# Reading a minibinder's interface with a cupredoxin domain protein

The binder covers a patch of loops on its target, a cupredoxin domain-containing protein from Myxococcia. This surface mixes greasy leucine and methionine side chains with acidic and polar groups, and the 67-residue minibinder meets it with two helices.

Target sequence: MTIAQRLGAIALLTLVSACKAQPAQTPAPGPATVTAPANGRVEIRVDDQGYHPSTIRAAAGSSLTLVFRRVDALNCGDKVKFPALNNLERDLPVGQAVEVPVTVPASGALAFTCGMGMYRGSVVVQ

Starting binder: PLALIIAYRPFLRRLRMTYMYYQYVRREYYRGQREKTRDKLRALRRKYRAMRREARAMYREILAALA

This is the structural model for those sequences.
């Protein structure tokens, strides 16, 4: 086999895959852990790898608004659940910001997960 | 081929997560959620198969680069 044949075959296979790949590959996810900003609004990107950030540090008793922005379909990210909030559940349509107001617990963490529990996130007391 | 090797493991993780979600939706389909899940199940099957093909192509490319 010549080098040209192997490069040609690789290029054809990658071109077919690239032509079917999503042209809007999202930028690299931000940091896994953030501190809640002063305005209490935390943007959370939801993709096929989970929540970004997945850990939010915040002062005990403070009020946050978690703003979920789902960017990929066909994954567990179609819902977010808060087990400790009586299994509060919100649908996450792709391309829509979904706001979830929460109160940071006095201690420990407030967990959130996707529908089948594959994605994990938490608001932790700093 | 270093870039490809670095991309391969995260891609396999995404493939595994897609498979787990496909199995979950498949179970919901057979539990009687057929109208809600039929189109999603078909789309997930296509997505999973495409990702499997890509993973095999990446692996072959890595092996060729190391030969």

From the binder's first helix, Arg14 pairs with target Asp48, while Met17, Met20, Tyr21 and Tyr24 lie against a surface that includes target Met116, Met118 and Tyr119. From the second, Ala43, Leu44 and Lys47 gather around target Leu74, and Lys40 pairs with target Asp78.

Every structure and every effect on binding described here comes from computational prediction, not measurement. Each step mutates the parent sequence, meaning the best design so far, and is judged against it. All mutations are in the binder.

## Step 1: M20I and Y24F

Our model suggests that M20I with Y24F leaves recognition of the target about the same. Both positions, on the first helix, keep their partners: Ile20 touches target Met118 and Phe24 touches target Met116. The binder shifts and loses both links to target Asp78, from Tyr21 and Lys40, which hints that these are dispensable. The parent sequence stays.

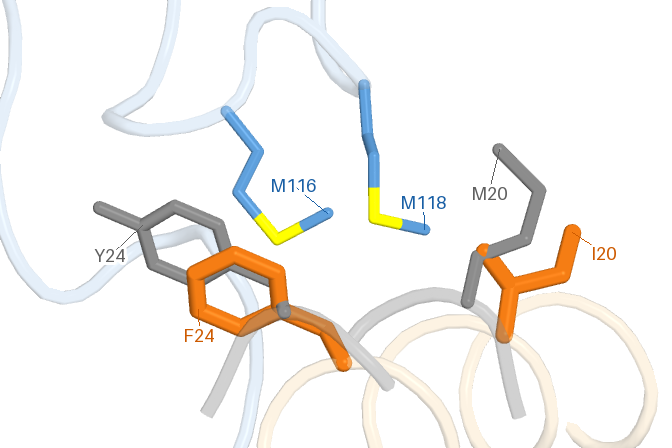
M20I and Y24F beside target Met116 and Met118, with old side chains gray, new ones orange and target residues blue. Here and below, any dashes link polar atoms that lie close in one sampled model; the text counts only contacts that most of the models share.

## Step 2: Y21A and E61A

With Y21A and E61A applied, predicted binding is greatly reduced. In the parent sequence, Tyr21 rests against target Leu74, Asn75, Cys76 and Met116, and hydrogen-bonds to Asp78 and the Asn75 backbone. Alanine cannot fill that space, and the model finds no reliable placement for the binder. Glu61, on the second helix, has no lasting target contact, so the missing ring is the likelier cause. Both mutations are dropped.

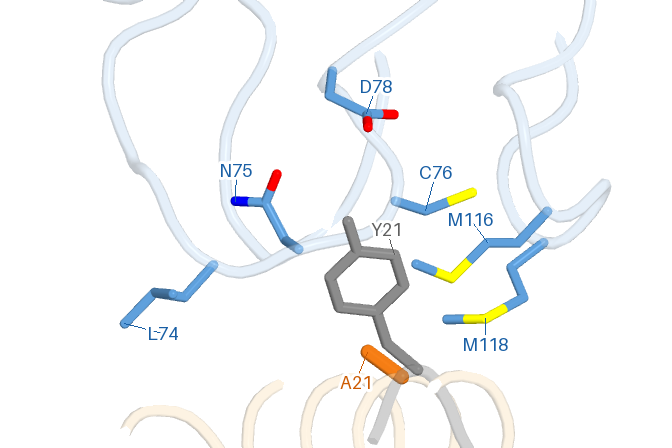
Y21A among target Leu74, Asn75, Cys76, Asp78, Met116 and Met118.

## Step 3: Y21H and E61W

For Y21H with E61W, computed binding deteriorates sharply against the parent sequence, and the pair is discarded. Again no dependable complex emerges. Histidine offers a ring, but one shorter and more polar than tyrosine's, and it may fail to span the same target residues. An effect of the bulky Trp61 cannot be excluded.

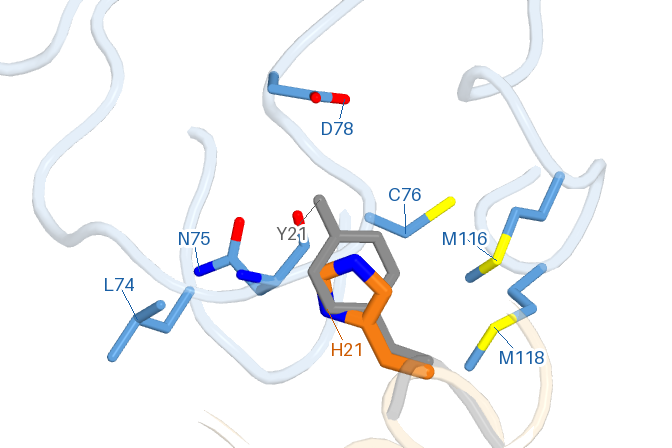
Y21H with target Leu74, Asn75, Cys76, Asp78, Met116 and Met118.

## Step 4: R9I and P10R

The expected consequence of R9I and P10R is roughly preserved binding. These positions lie early in the first helix and hold no steady contact with the target before or after mutation. The binder moves without apparent benefit, so the parent sequence is retained.

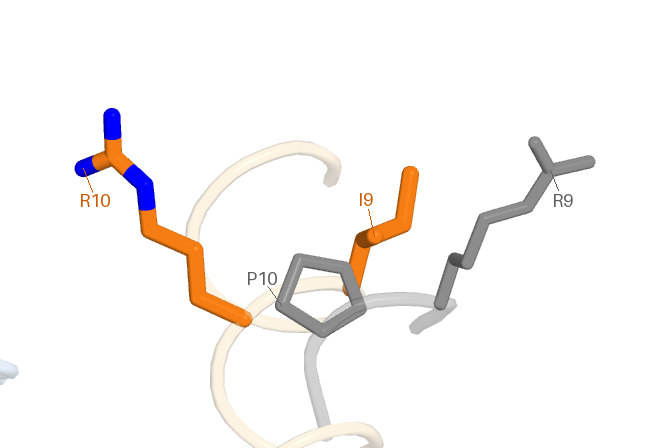
R9I and P10R, with no target residue near enough to draw.

## Step 5: A43F and E61M

Our model suggests that A43F with E61M hinders recognition of the target. Phe43 touches target Leu74, as the alanine does, and position 61 still has no regular partner. The large ring may crowd a spot suited to a methyl group, but the contacts alone do not explain the decline. Neither mutation is kept.

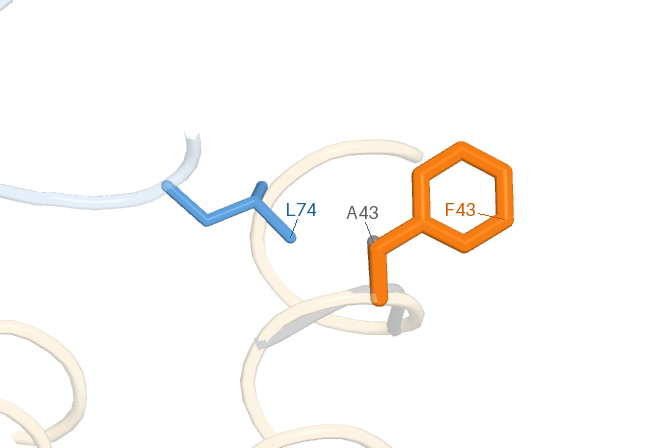
A43F beside target Leu74, with the old binder laid onto the new pose.

## Step 6: Y21S and A43V

With Y21S and A43V applied, modelled binding falls steeply, and the variant is set aside. Its position on the target is uncertain. Serine has a hydroxyl like tyrosine, but lacks the ring that covers target Leu74 and Met116. Valine also adds bulk where Ala43 meets Leu74, so both changes may contribute.

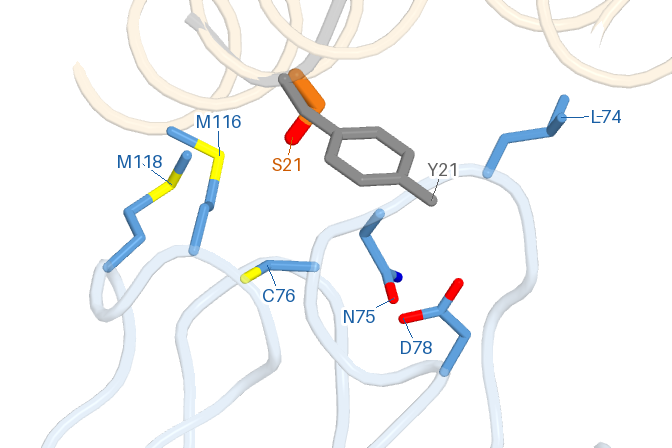
Y21S laid onto the earlier pose, with target Leu74, Asn75, Cys76, Asp78, Met116 and Met118.

## Step 7: A43M and K47M

For A43M with K47M, predicted binding slips below that of the parent sequence, which remains in place. Both methionines touch target Leu74 in a shifted complex, but Lys47's hydrogen bond to the Leu74 backbone is gone. Methionine can mimic lysine's hydrocarbon stem but not its hydrogen-donating tip, a plausible part of the loss.

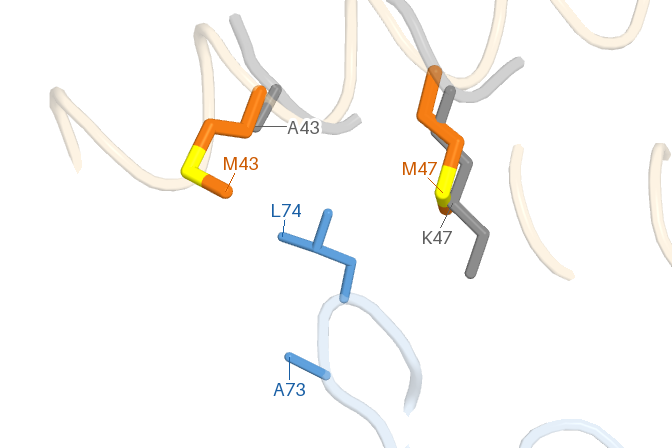
A43M and K47M near target Ala73 and Leu74.

## Step 8: K47I and E61D

The computed consequence of K47I and E61D is severely weakened binding, with no trustworthy arrangement of the two proteins. Isoleucine is short and branched, and its side chain cannot hydrogen-bond to target Leu74 as lysine's does. E61D keeps the charge at a position outside the interface, so suspicion falls mainly on K47I. The pair is rejected.

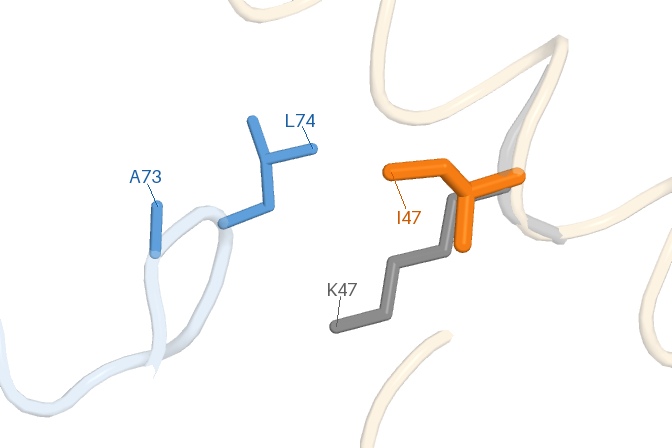
K47I laid onto the earlier pose, near target Ala73 and Leu74.

## Step 9: R14W and K47L

Our model suggests that R14W with K47L impairs recognition of the target. Arg14 forms a salt bridge with target Asp48 and touches Gln49, whereas Trp14 packs and hydrogen-bonds with Asp48 alone. Leu47 touches target Leu74 without bonding to its backbone. The binder shifts, and Tyr21 loses its bond to target Asn75. Any of these losses could matter, and the parent sequence stands.

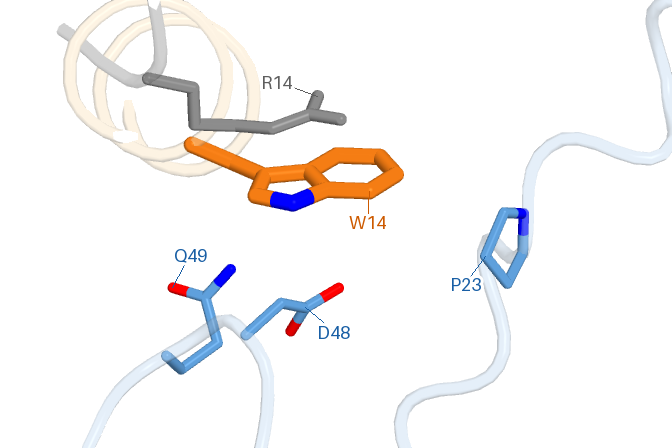
R14W with target Pro23, Asp48 and Gln49.

## Step 10: Y21D and E61P

With Y21D and E61P applied, binding is expected to be far weaker, and the model cannot settle on a complex. Asp21 removes the ring and would bring a negative charge toward target Asp78. Proline may separately disrupt the second helix. Neither mutation goes forward.

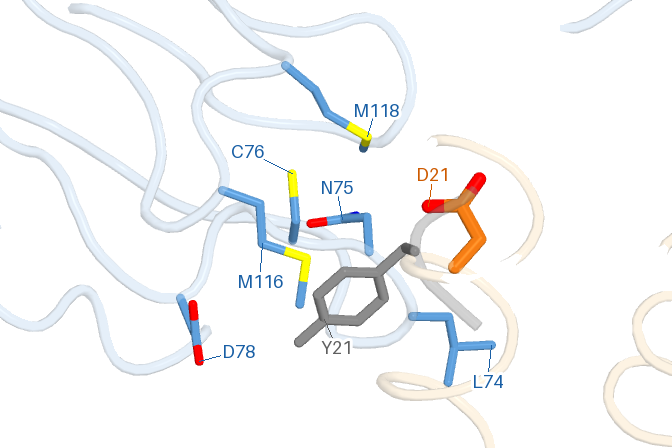
Y21D among target Leu74, Asn75, Cys76, Asp78, Met116 and Met118.

## Step 11: Y24V and A43F

For Y24V with A43F, modelled binding drops far below that of the parent sequence, so the variant is dropped. No convincing pose remains. A43F is also part of the milder decline in step 5, which suggests that valine adds damage, perhaps because it cannot reach target Met116 as a ring does.

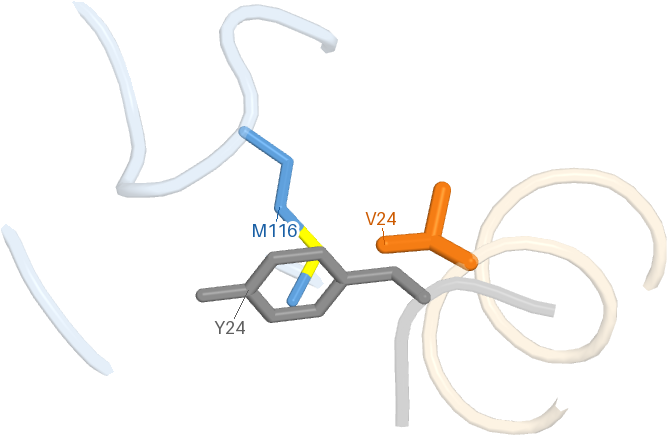
Y24V beside target Met116.

## Step 12: Y21S and Y24E

The predicted consequence of Y21S and Y24E is much weaker binding, and both are discarded. The binder has no reliable placement. Two rings that rest on target Met116 give way to a small polar group and a charge, both poor partners for methionine. Since Y21S also appears in step 6's steep decline, this says little about Glu24 itself.

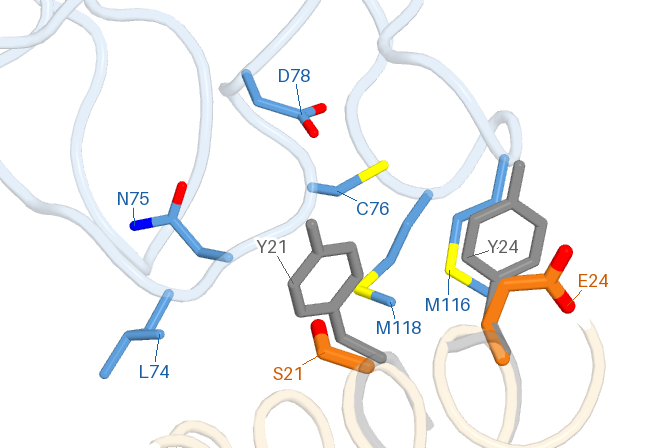
Y21S and Y24E laid onto the earlier pose, with target Leu74, Asn75, Cys76, Asp78, Met116 and Met118.

## Step 13: Y24H and K36V

Our model suggests that Y24H with K36V enhances recognition of the target. His24 keeps a flat ring against target Met116. Position 36, in the loop between the binder's helices, has no steady target contact as lysine or valine. Tyr21 loses its hydrogen bond to target Asp78. These contacts do not explain the gain, and neither mutation can be credited alone. Both enter the new parent sequence.

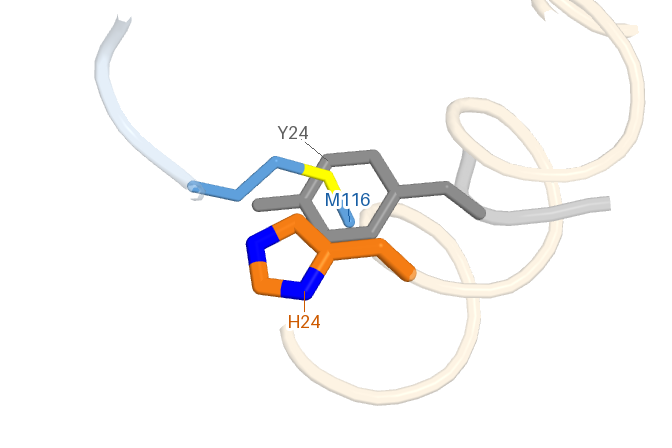
Y24H beside target Met116.

## Step 14: L44F and K47H

With L44F and K47H applied, computed binding is strongly reduced, and neither is adopted. In the current parent sequence, Lys47 forms a salt bridge with target Asp48 and hydrogen-bonds to the backbones of Ala73 and Leu74. His47 keeps only the packing against Leu74, which Phe44 touches as Leu44 does. As the binder shifts, Met20 leaves target Met118, and Tyr21 loses its Leu74 contact and Asn75 bond. The disturbance thus reaches both helices.

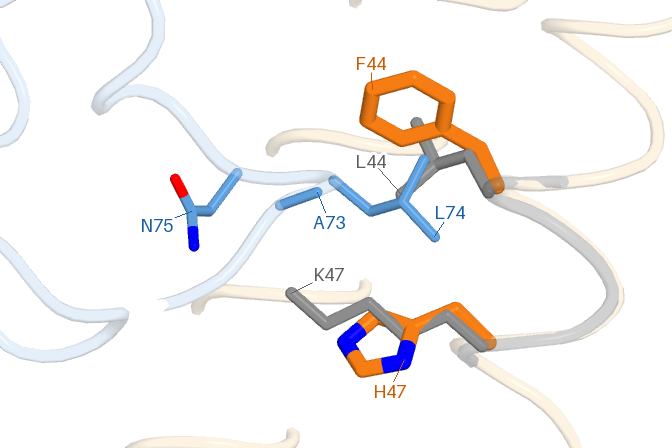
L44F and K47H near target Ala73, Leu74 and Asn75, with the old binder laid onto the new pose.

## Step 15: R14H and L44N

For R14H with L44N, expected binding worsens relative to the parent sequence, which is retained. His14 still touches target Asp48 and Gln49, but a hydrogen bond replaces the salt bridge. Asn44 puts a polar amide against greasy target Leu74, probably a poor match. In the shifted complex, binder Arg13 gains a bond to the Gln49 backbone, apparently too little to compensate.

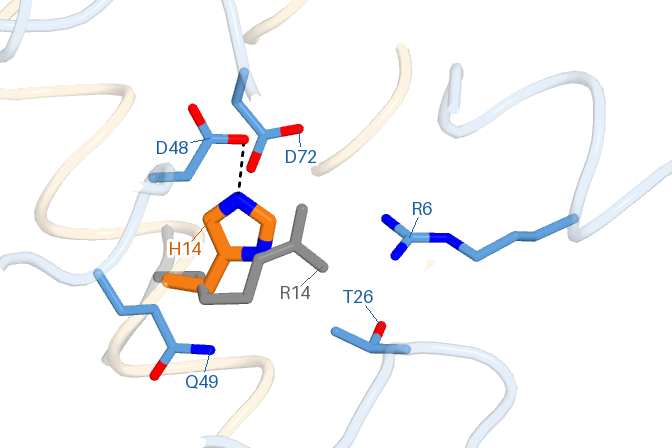
R14H with target Arg6, Thr26, Asp48, Gln49 and Asp72.

## Step 16: K40L and E54F

The modelled consequence of K40L and E54F is weakened binding. On the second helix, Leu40 gives up lysine's salt bridge with target Asp78 and only grazes Leu74. Phe54 loses glutamate's faint contact with target Ala24, and the binder moves. Step 1 loses the same bridge without evident cost, so that alone is an uncertain explanation. Both mutations are left behind.

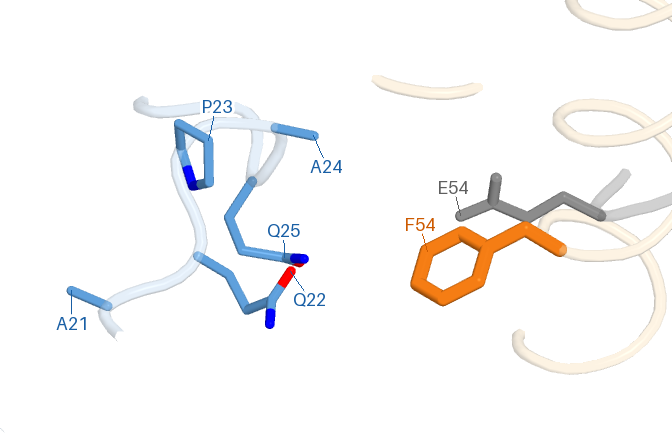
E54F near the target stretch from Ala21 to Gln25.

## Step 17: R14L and K40A

Our model suggests that R14L with K40A hinders recognition of the target, so the parent sequence is unchanged. Leu14 touches target Asp48 but no longer Gln49, and Ala40 just brushes target Leu74. The salt bridges from both positions vanish, and the shift pulls Met20 off target Met118. The decline may reflect contacts surrendered with little gained in return.

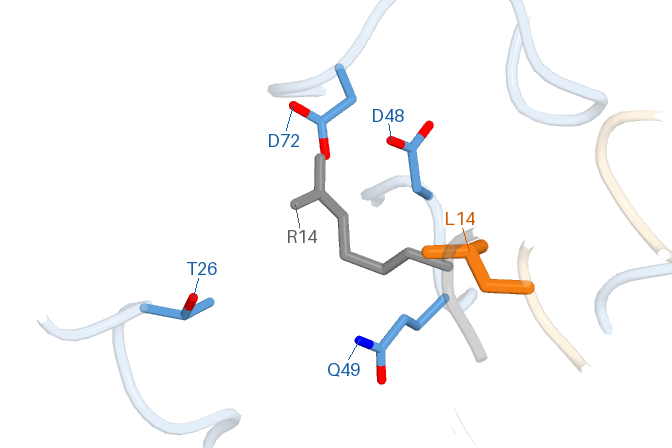
R14L with target Thr26, Asp48, Gln49 and Asp72.

## Step 18: A43L and K47F

With A43L and K47F applied, predicted binding is much reduced, and the pair is rejected. Both new side chains touch target Leu74, but phenylalanine makes none of Lys47's polar links to target Asp48, Ala73 and Leu74. The repositioned binder regains the bond from Tyr21 to target Asp78, and its Glu61 meets target Ile3. Neither seems to offset the loss.

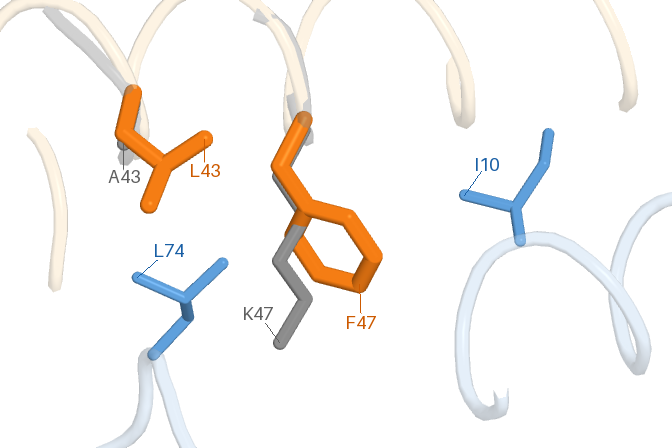
A43L and K47F with target Ile10 and Leu74, the old binder laid onto the new pose.

## Step 19: R14A and M17F

For R14A with M17F, computed binding improves over the parent sequence, and both mutations are carried forward. Ala14 still touches target Asp48 but gives up the salt bridge and the Gln49 contact. One helical turn away, Phe17 keeps methionine's contacts with target Met118 and Tyr119 and adds Gln49. The binder shifts, Tyr21 loses its bond to target Asn75, and Ala43 leaves target Leu74. Broader packing by the ring, perhaps given room by alanine, may outweigh these losses, though neither mutation is tested alone.

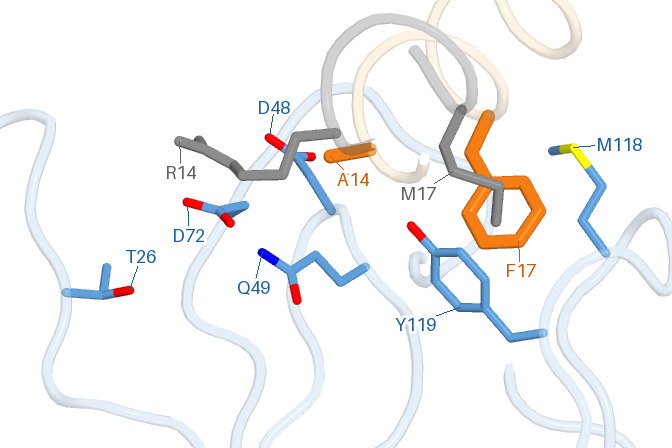
R14A and M17F with target Thr26, Asp48, Gln49, Asp72, Met118 and Tyr119.

## What this target wants from a binder

The best design carries R14A, M17F, Y24H and K36V. Its interface is modelled with confidence, and it is predicted to bind far better than the starting binder.

Final binder: PLALIIAYRPFLRALRFTYMYYQHVRREYYRGQREVTRDKLRALRRKYRAMRREARAMYREILAALA

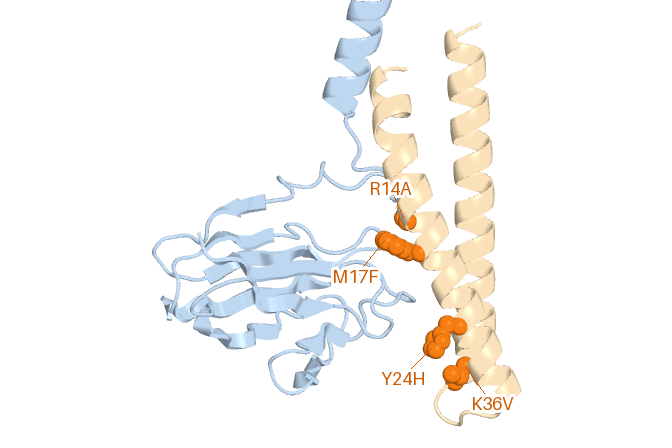
The final complex, with the target pale blue, the binder pale orange and side chains that differ from the start as orange spheres.

The predictions favor a row of rings along the binder's first helix. Tyr21 is central, touching target Leu74, Asn75, Cys76, Met116 and Met118. Every variant that replaces it fares far worse, while its hydrogen bonds prove dispensable, so its packing probably matters most. Position 24 suits a ring against target Met116, and Phe17 spans target Gln49, Met118 and Tyr119. Position 20 accepts methionine or isoleucine against Met118. Position 14 can be alanine when paired with Phe17, although variants with tryptophan, histidine or leucine there all decline.

On the second helix, the predictions favor Leu44 against target Leu74 and a long, positively charged Lys47 that reaches target Asp48 and the Ala73 and Leu74 backbones. A bridge to target Asp78 is absent from the final interface, although both variants that replace Lys40 lose ground.

Because the mutations come in pairs, these preferences remain inferences. The predictions argue against replacing Tyr21, removing the ring at 24, enlarging Ala43, making position 44 polar or aromatic, and trading Lys47 for a side chain that offers only packing.